The target is the cell envelope biogenesis protein OmpA from Sphingomonas paeninsulae.

Target sequence: MRRRFPLFWVTLGAALLLAGCQTIQRPTSPWTQQQVATLRAQGFEETTRGWELSVSDKLLFGSSDSNIGPKEQSAIANIASALKSVGLLKLSAEGHADSTGNAAYNLTLSSKRAHVVADALIAGGIRSEDLSVVGLGTQAPVESNATATGRRENRRVVIIVGPQD

Starting minibinder: MIYFKEDEDFSGISKDLIEKVVKEGRLAIPPEEEDGKTYKTYALEYEGRNFIALAFEDKKGNILVLFIFEER

This is the structural model for those sequences.
């Protein structure tokens, strides 16, 4: 009894192990793990445009048309500081309104609201030249304008973190 | 006659400058009429800064300034 087992048993096992070790495909995300963690901690949600934080006008402006209080200004500045600390330096601020009232009024008011938020972002350390600011009026509703609740959600400012290149 | 909305601080911008924006500024967007009021958005560059003012004009030609801000 001098026949040993065929050597092909051993070679089969080795080939399986090597195949498992050679398939390293790292996710090619434009965002680092630290940036994602910071964005989520600040309340940002991932979208097709990058990361967005949408804040209703009631939370930002209260009963004012376009002025923010010291607490809201500080909160936005702290968001900007946190984003800056992880290399997120290029931002956008978009103002939105509901369908009530005059379209020229809503375009201009939404632009002012975006600029008030932008000033707070700059106070938090974002450079003015790295910040894009626009008012969209009623052009991008997120809820129905037929209801008071939907109109309230459409009155907002959106902070956007896009690609940083 | 140019009037200013009550309880608006106008972002600390002087009323003399606001009047300059309304009198000398260009229309930044097409005017829009609603309920006998014409809403106008004025833009003026002054001393290297860009100002945007919203006002409405009534049927008598009086102008009420609603707000002003500096554009980025």
């Amino acid at each position: 009894m001098r026949r040993r087992f065929p050597l092909f048993w051993v070679t089969l096992g080795a080939a399986l192990l090597l195949a498992g070790c050679q398939t390293i495909q790292r996710p090619t995300s434009p965002w680092t793990q630290q940036q994602v963690a910071t964005l989520r901690a600040q309340g940002f949600e991932e979208t097709t445009r990058g990361w967005e934080l949408s804040v209703s006008d009631k939370l930002l402006f209260g009963s004012s048309d376009s002025n923010i209080g010291p607490k809201e200004q500080s909160a936005i500045a702290n968001i900007a500081s946190a984003l800056k600390s992880v290399g997120l330096l290029k931002l956008s601020a978009e103002g939105h309104a509901d369908s009530t009232g005059n379209a020229a009024y809503n375009l201009t008011l939404s632009s002012k609201r975006a600029h008030v938020v932008a000033d707070a972002l700059i106070a938090g350390g974002i450079r003015s030249e790295d910040l894009s600011v626009v008012g969209l009026g009623t052009q991008a509703p997120v809820e129905s304008n037929a209801t008071a609740t939907g109109r309230r959600e459409n009155r907002r400012v959106v902070i956007i973190v896009g690609p940083q290149d | 006659m140019i009037y200013f909305k009550e309880d608006e601080d106008f972002s600390g911008i002087s009323k003399d400058l606001i009047e300059k924006v309304v009198k000398e500024g260009r229309l930044a967007i097409p005017p829009e009429e609603e309920d006998g009021k014409t809403y106008k958005t004025y833009a003026l560059e002054y001393e290297g800064r860009n100002f945007i003012a919203l006002a409405f004009e009534d049927k008598k030609g009086n102008i009420l300034v609603l707000f002003i801000f500096e554009e980025r």

Every structure and outcome here came from a computer prediction, and none was confirmed by experiment.

The first trial paired Glu8Tyr, in a binder loop, with Ile52Arg, on the binder's fourth strand, and came out behind the starting design in the prediction. Glu8 had formed a salt bridge with the target's Lys112, while Ile52 only grazed the target's Thr108. The variant could not be placed reliably on the target. Tyrosine lacks the charge for that bridge, and arginine brought a long, positive side chain to the edge of the interface, so either could have been responsible. The starting design remained the running best.

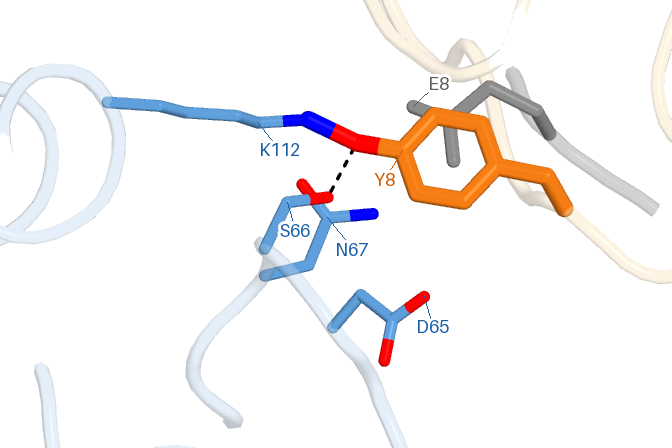
Glu8Tyr near the target's Asp65, Ser66, Asn67 and Lys112, with the old side chain in gray, the new one in orange and target residues in blue. Throughout, dashed lines are the polar contacts of just the one model drawn; the discussion ignores those that don't recur across predictions.

Next came Glu71Ala, on the binder's fifth strand, together with Arg72Met at its C-terminus. The pair ranked better and became the running best. Glu71 had hardly reached the target's His115, whereas alanine rested against it. Methionine gave up arginine's salt bridge to the target's Asp119, but kept the backbone hydrogen bond to His115 and the packing against His115, Ile122 and Val133, and it also reached Ser128 and Leu131. A flexible, nonpolar side chain plausibly suited this largely hydrophobic patch, though the gain could not be assigned to either mutation alone.

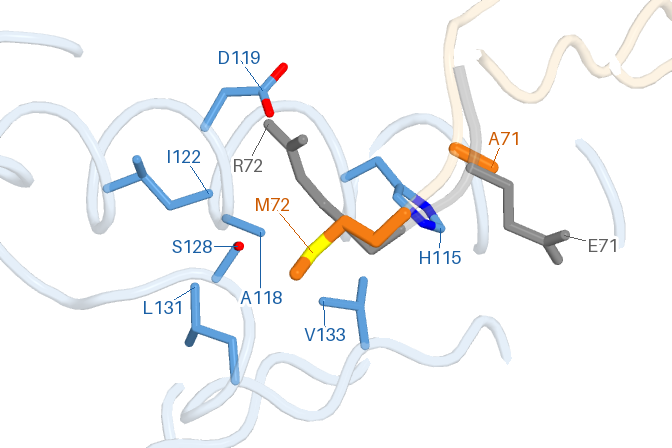
Arg72Met and Glu71Ala, with target residues including His115, Asp119, Ile122, Leu131 and Val133.

Leu66Met, also on the fifth strand, left the ranking essentially unchanged. Leucine had lain against the target's Tyr105, and methionine found no consistent contact. Since losing it cost so little, that contact was probably a minor part of the interface. The running best kept Leu66.

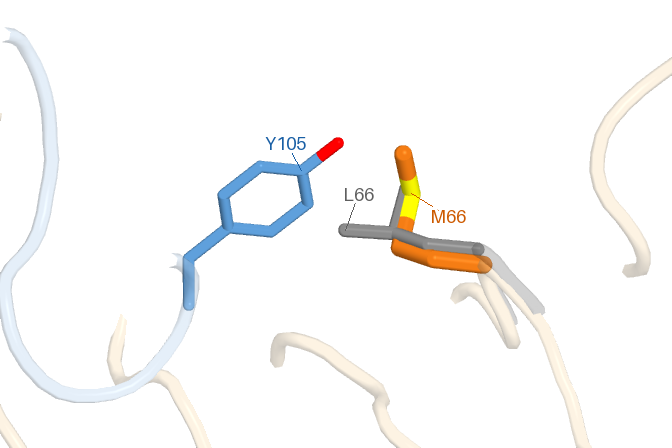
Leu66Met beside the target's Tyr105.

Further along the same strand, Ile68Val was predicted to weaken binding and was dropped. Both isoleucine and valine, which is one carbon smaller, made only glancing contact with the target's Lys112, so the contacts did not explain the loss.

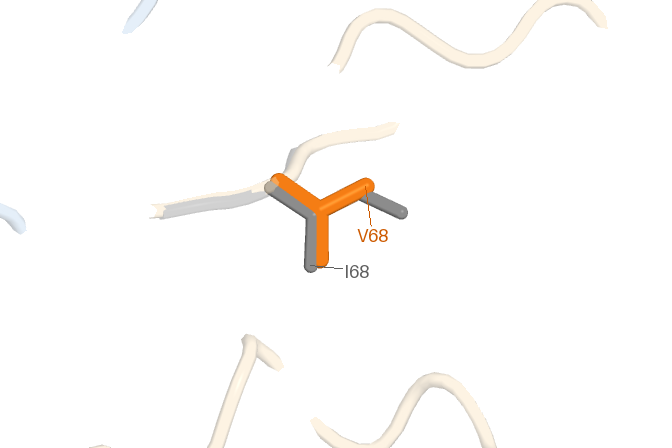
Ile68Val, with no target residue near enough to be drawn.

On the binder's third strand, Tyr39Met ranked worse than the running best. Tyrosine had packed against the target's Asn102 and Tyr105, where a loop leads into a helix, and methionine touched the same residues. The difference may have lain in the quality of the fit, as a flat, rigid ring offers a broader surface to an amide or another ring than a thin, flexible chain does. Tyr39 stayed.

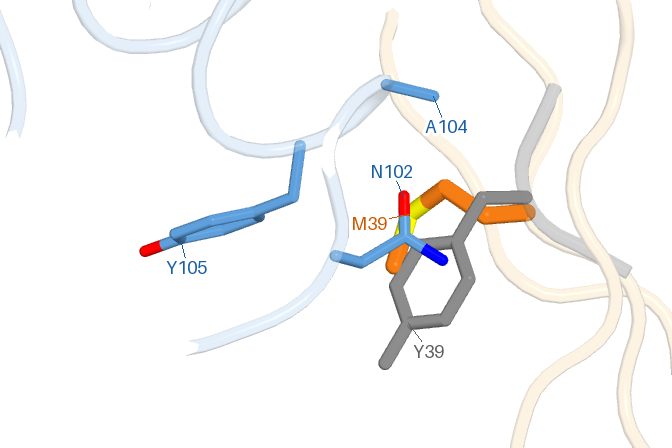
Tyr39Met with the target's Asn102, Ala104 and Tyr105.

Thr41Val, on the same strand, came out behind in the prediction and was set aside. Threonine had both packed against the target's Thr108 and hydrogen bonded to it. Valine has nearly the same shape but a methyl in place of the hydroxyl, and it lost the bond and merely brushed Ala104 and Thr108.

The neighbors shifted too. The binder's Ile29 lost touch with the target's Leu107, and Tyr39 with Tyr105, while the binder's Glu32 gained a hydrogen bond to Asn102 and Phe67 reached Tyr105. This suggested that the hydroxyl had helped seat the binder's sheet on the target's helix.

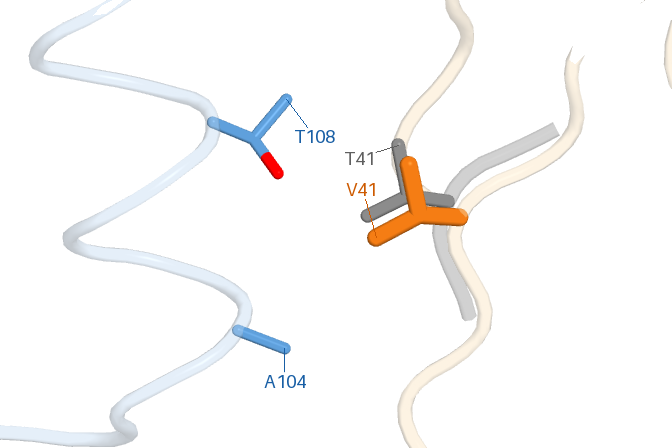
Thr41Val facing the target's Ala104 and Thr108.

Back on the fifth strand, Ile68Arg ranked far worse, and isoleucine was retained. The light contact between Ile68 and the target's Lys112 gave way to a complex with no dependable arrangement. A positive charge near that lysine may have been unfavorable, or arginine may have disturbed the binder's own strand, but neither explanation could be checked against contacts.

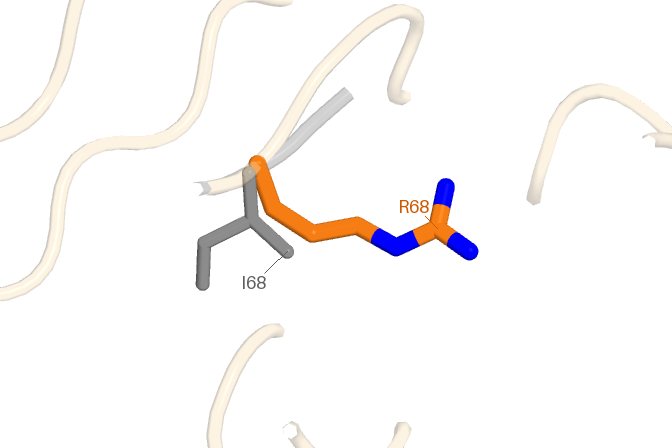
Ile68Arg, shown without target residues because none lay close enough.

Glu32Tyr, on the binder's second strand, was predicted to weaken binding sharply. Glutamate had nestled against the target's Asn102 and Ala103 and hydrogen bonded to the backbone of Ala103 and Ala104. With tyrosine, the prediction settled on no convincing binding position. The start of a helix exposes backbone NH groups that welcome a well-placed oxygen, and a bulky ring probably could not fit there in the same way. The mutation was discarded.

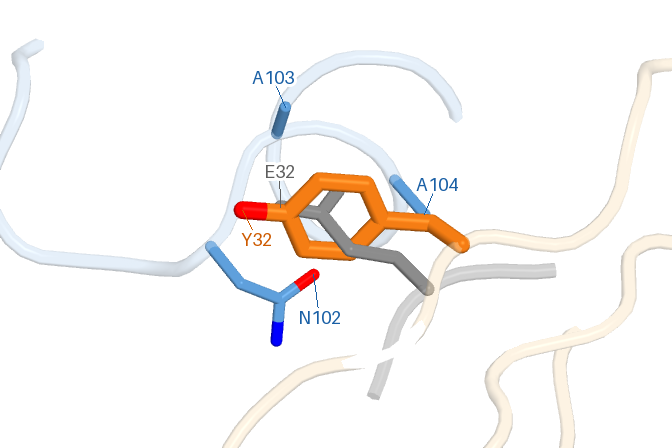
Glu32Tyr next to the target's Asn102, Ala103 and Ala104.

The third strand changed again with Tyr39Asp, which fell behind the running best in the prediction. Aspartate stayed against the target's Asn102 and added a hydrogen bond to it, but no longer reached Tyr105. The new bond evidently did not make up for the missing ring. Together with the methionine result, this pointed to a preference for a broad aromatic side chain, and Tyr39 was kept.

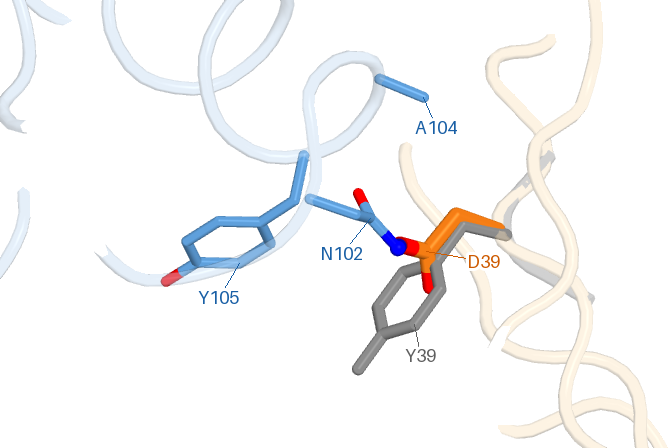
Tyr39Asp alongside the target's Asn102, Ala104 and Tyr105.

At the binder's C-terminus, Met72Glu ranked much worse and was not carried forward. Methionine had spread across the target's His115, Ile122, Ser128, Leu131 and Val133, whereas the glutamate variant had no trustworthy placement. A carboxylate is costly to bury among nonpolar side chains, and the target's nearby Asp119 may have repelled it. The original arginine, though also charged, had a longer hydrocarbon stem and could pair with that aspartate.

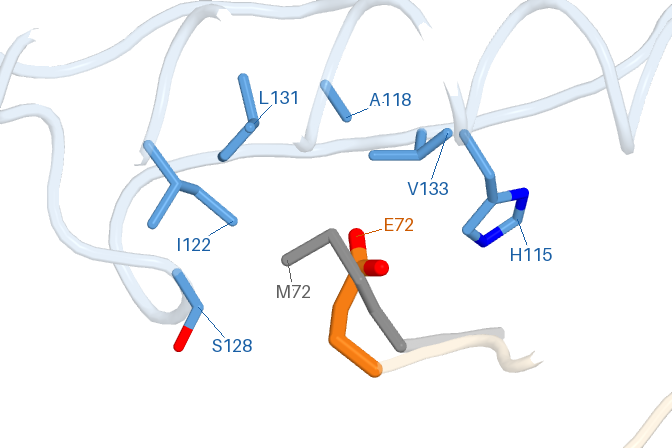
Met72Glu among the target's His115, Ala118, Ile122, Ser128, Leu131 and Val133.

With Glu32Ser on the second strand, the design came out ahead in the prediction and became the new running best. Glutamate's hydrogen bonds to the backbone of the target's Ala103 and Ala104 disappeared. Serine instead bonded to Asn102 through both its backbone and its side chain, and sat against Ala104. A short polar residue may have let the strand approach this loop more closely, which would also fit the poor showing of tyrosine.

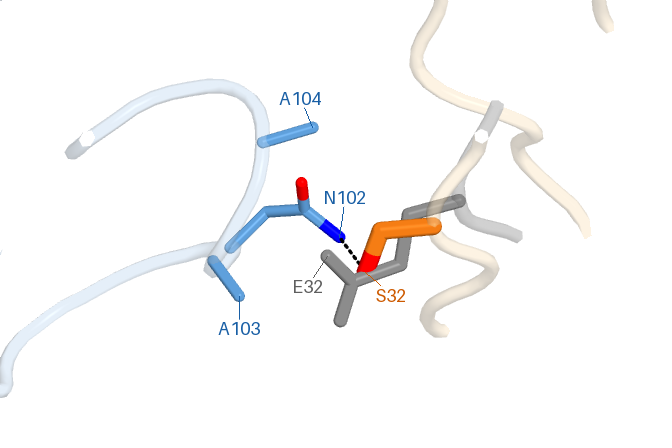
Glu32Ser with the target's Asn102, Ala103 and Ala104.

Ala71Ile, at the end of the fifth strand, ranked worse, so alanine remained. Isoleucine still touched the target's His115, as alanine had. The visible damage was next door, where the binder's Met72 lost its backbone hydrogen bond to His115 and its packing against His115 and Ser128. The larger, branched side chain seemed to have nudged the binder's tail out of place.

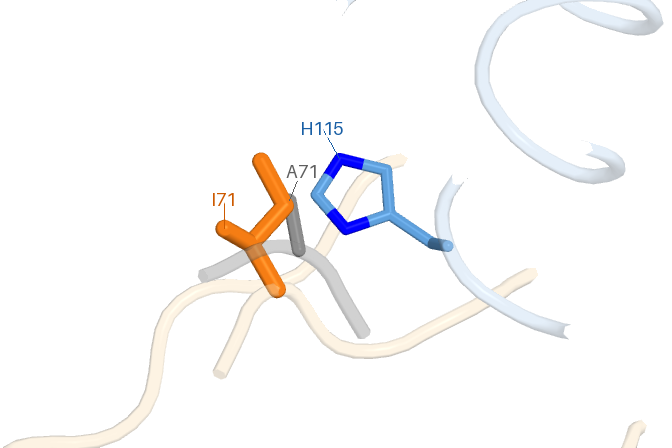
Ala71Ile against the target's His115.

Returning to the second strand, Ser32Ala was predicted to weaken binding. Alanine packed against the target's Asn102 and Ala104 but made neither of serine's hydrogen bonds to Asn102. The binder's Glu34 picked up a bond to that asparagine, apparently without covering the loss. Because alanine is serine without its hydroxyl, the comparison suggested that small size alone was not enough here. The running best kept Ser32.

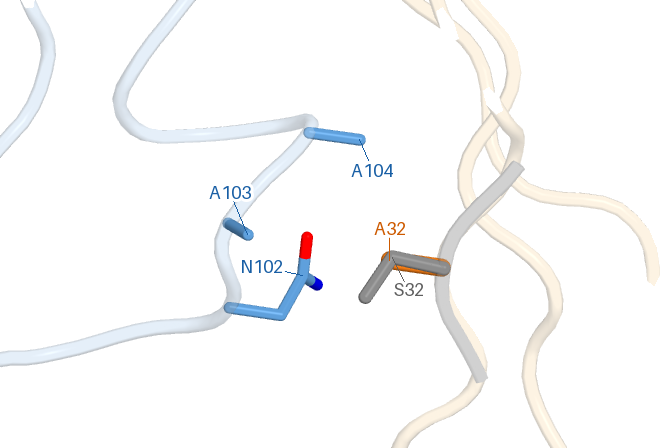
Ser32Ala near the target's Asn102, Ala103 and Ala104.

Ile52Val, on the fourth strand, made no real difference to the ranking. Both side chains only skimmed the target's Thr108, and both are branched, nonpolar residues at home in a strand. Isoleucine's extra carbon appeared to contribute little, and the running best was unchanged.

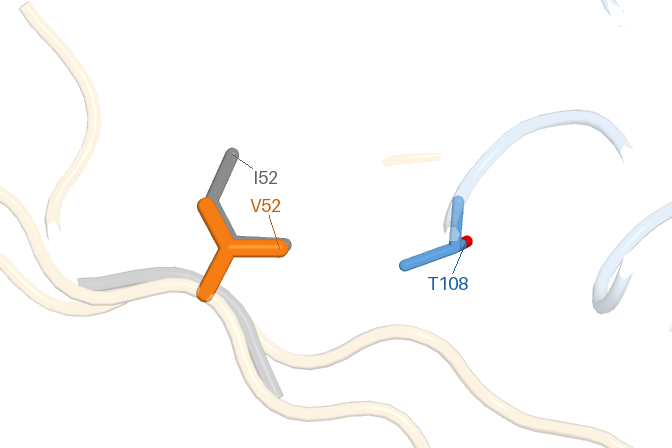
Ile52Val near the target's Thr108.

Phe67Leu and Phe69Leu, made together on the fifth strand, came out far behind in the prediction. The two rings had covered the middle of the target's helix, Phe67 against Thr108, Leu109 and Lys112, and Phe69 against Ser111, Lys112 and His115. With leucines, the binder's position became uncertain. Leucine is hydrophobic too, but it is smaller and has no flat face to lay against a lysine's stem or a histidine's ring. At least one phenylalanine therefore seemed important, although the trial could not say which, and both were retained.

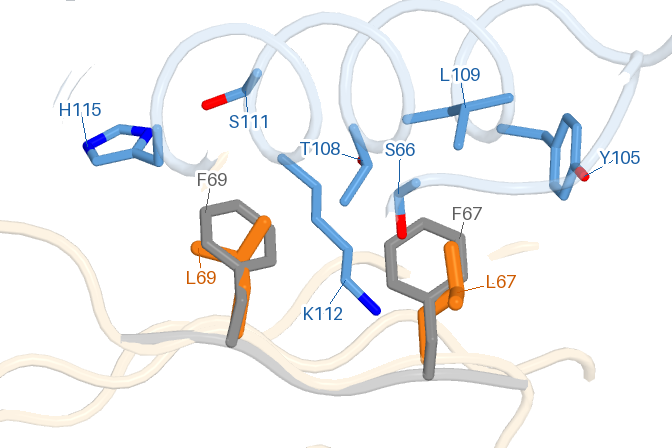
Phe67Leu and Phe69Leu, with the variant laid onto the earlier design's pose, beside target residues including Thr108, Leu109, Ser111, Lys112 and His115.

Another pair, Ile52Met on the fourth strand and Phe69Met on the fifth, also ranked far worse and was dropped. Ile52 had been marginal at the target's Thr108, while Phe69 had been well engaged with Ser111, Lys112 and His115. The variant yielded no reliable binding arrangement. Loss of the ring was a reasonable suspect, since both variants lacking Phe69 had fared badly. Each carried a second mutation, however, and methionine at position 52 could have contributed here.

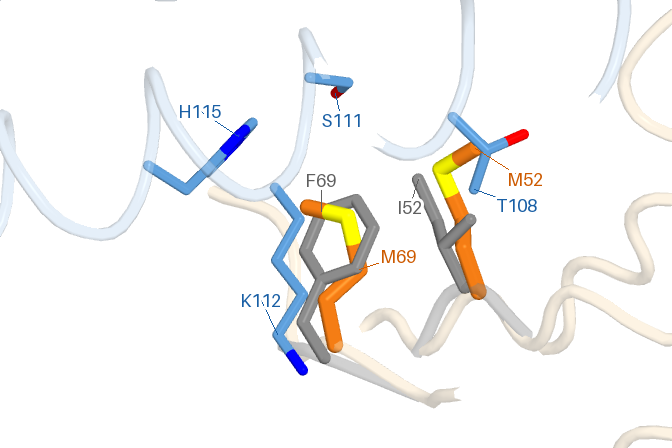
Phe69Met and Ile52Met with the target's Thr108, Ser111, Lys112 and His115.

Ile68Glu, on the fifth strand, finished about level with the running best in the prediction and was not adopted. Where isoleucine had scarcely met the target's Lys112, the glutamate residue formed a backbone hydrogen bond to it, but no salt bridge. Tolerance of glutamate and a steep penalty for arginine would fit a dislike of positive charge near that lysine. Charge could not account for the valine result, so this position remained only partly explained.

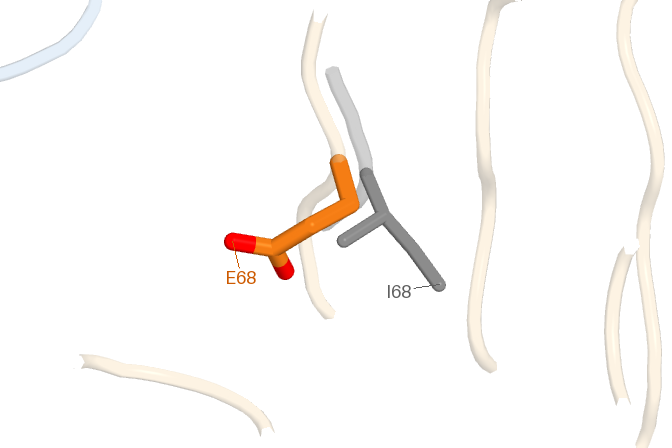
Ile68Glu, with no target residue within drawing range.

On the fourth strand, Leu54Ala was predicted to strengthen binding and became the running best. Leucine had packed against the target's Tyr105 and Thr108, and alanine kept only the contact with Thr108. Nearby, the binder's Glu34 gained a hydrogen bond to the target's Asn102, while Ser32 lost its backbone bond to Asn102 and its contact with Ala104, keeping its side-chain bond. These exchanges did not clearly explain the gain. One possibility was that leucine had crowded the interface, and trimming it let the sheet settle more comfortably on the helix.

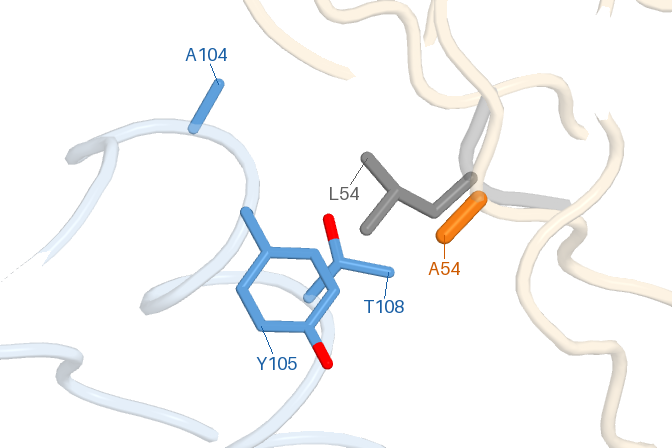
Leu54Ala facing the target's Ala104, Tyr105 and Thr108.

That design was the best overall. It carried Glu32Ser, Leu54Ala, Glu71Ala and Arg72Met, ranked far better than the starting design, and had a confidently predicted interface.

Final sequence: MIYFKEDEDFSGISKDLIEKVVKEGRLAIPPSEEDGKTYKTYALEYEGRNFIAAAFEDKKGNILVLFIFEAM

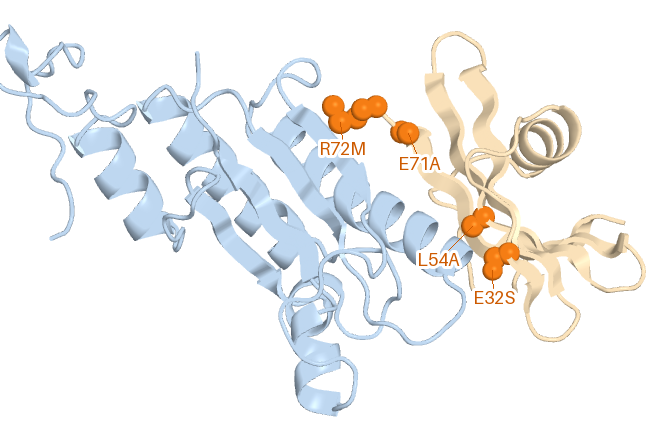
The whole final complex, with the target in pale blue, the binder in pale orange and the side chains that differ from the start as orange spheres.

Taken together, the predictions favored a binder sheet lying along the target's helix from Ala104 to Ile122, with aromatic rings supplying much of the packing. The binder's Tyr39 was preferred against the target's Asn102 and Tyr105, and Phe67 and Phe69 covered the stretch from Tyr105 to His115, although those two were never changed in isolation. At the end of the binder, a long, nonpolar Met72 suited the target's patch of Ile122, Leu131 and Val133.

Around these larger residues, the predictions favored small ones. Hydroxyls were preferred at binder position 32, where serine bonded to the target's Asn102, and at position 41, where threonine bonded to Thr108. Alanine ranked above leucine at position 54 and above isoleucine at position 71. The final model also kept salt bridges from the binder's Lys5 and Glu8 to the target's Asp65 and Lys112, along with Ile29 against Ala104 and Leu107 and Glu34 against Asn102, but no trial isolated their value. Binder positions 52 and 66 each tolerated a conservative swap.

The predictions argued against giving up the aromatic rings or the two hydroxyls, placing a bulky ring at binder position 32, putting arginine or valine at 68, and introducing a negative charge at 72. They also gave no automatic reward for extra contacts, since a new hydrogen bond at position 39 came with a worse ranking and a trimmed side chain at position 54 came with a better one.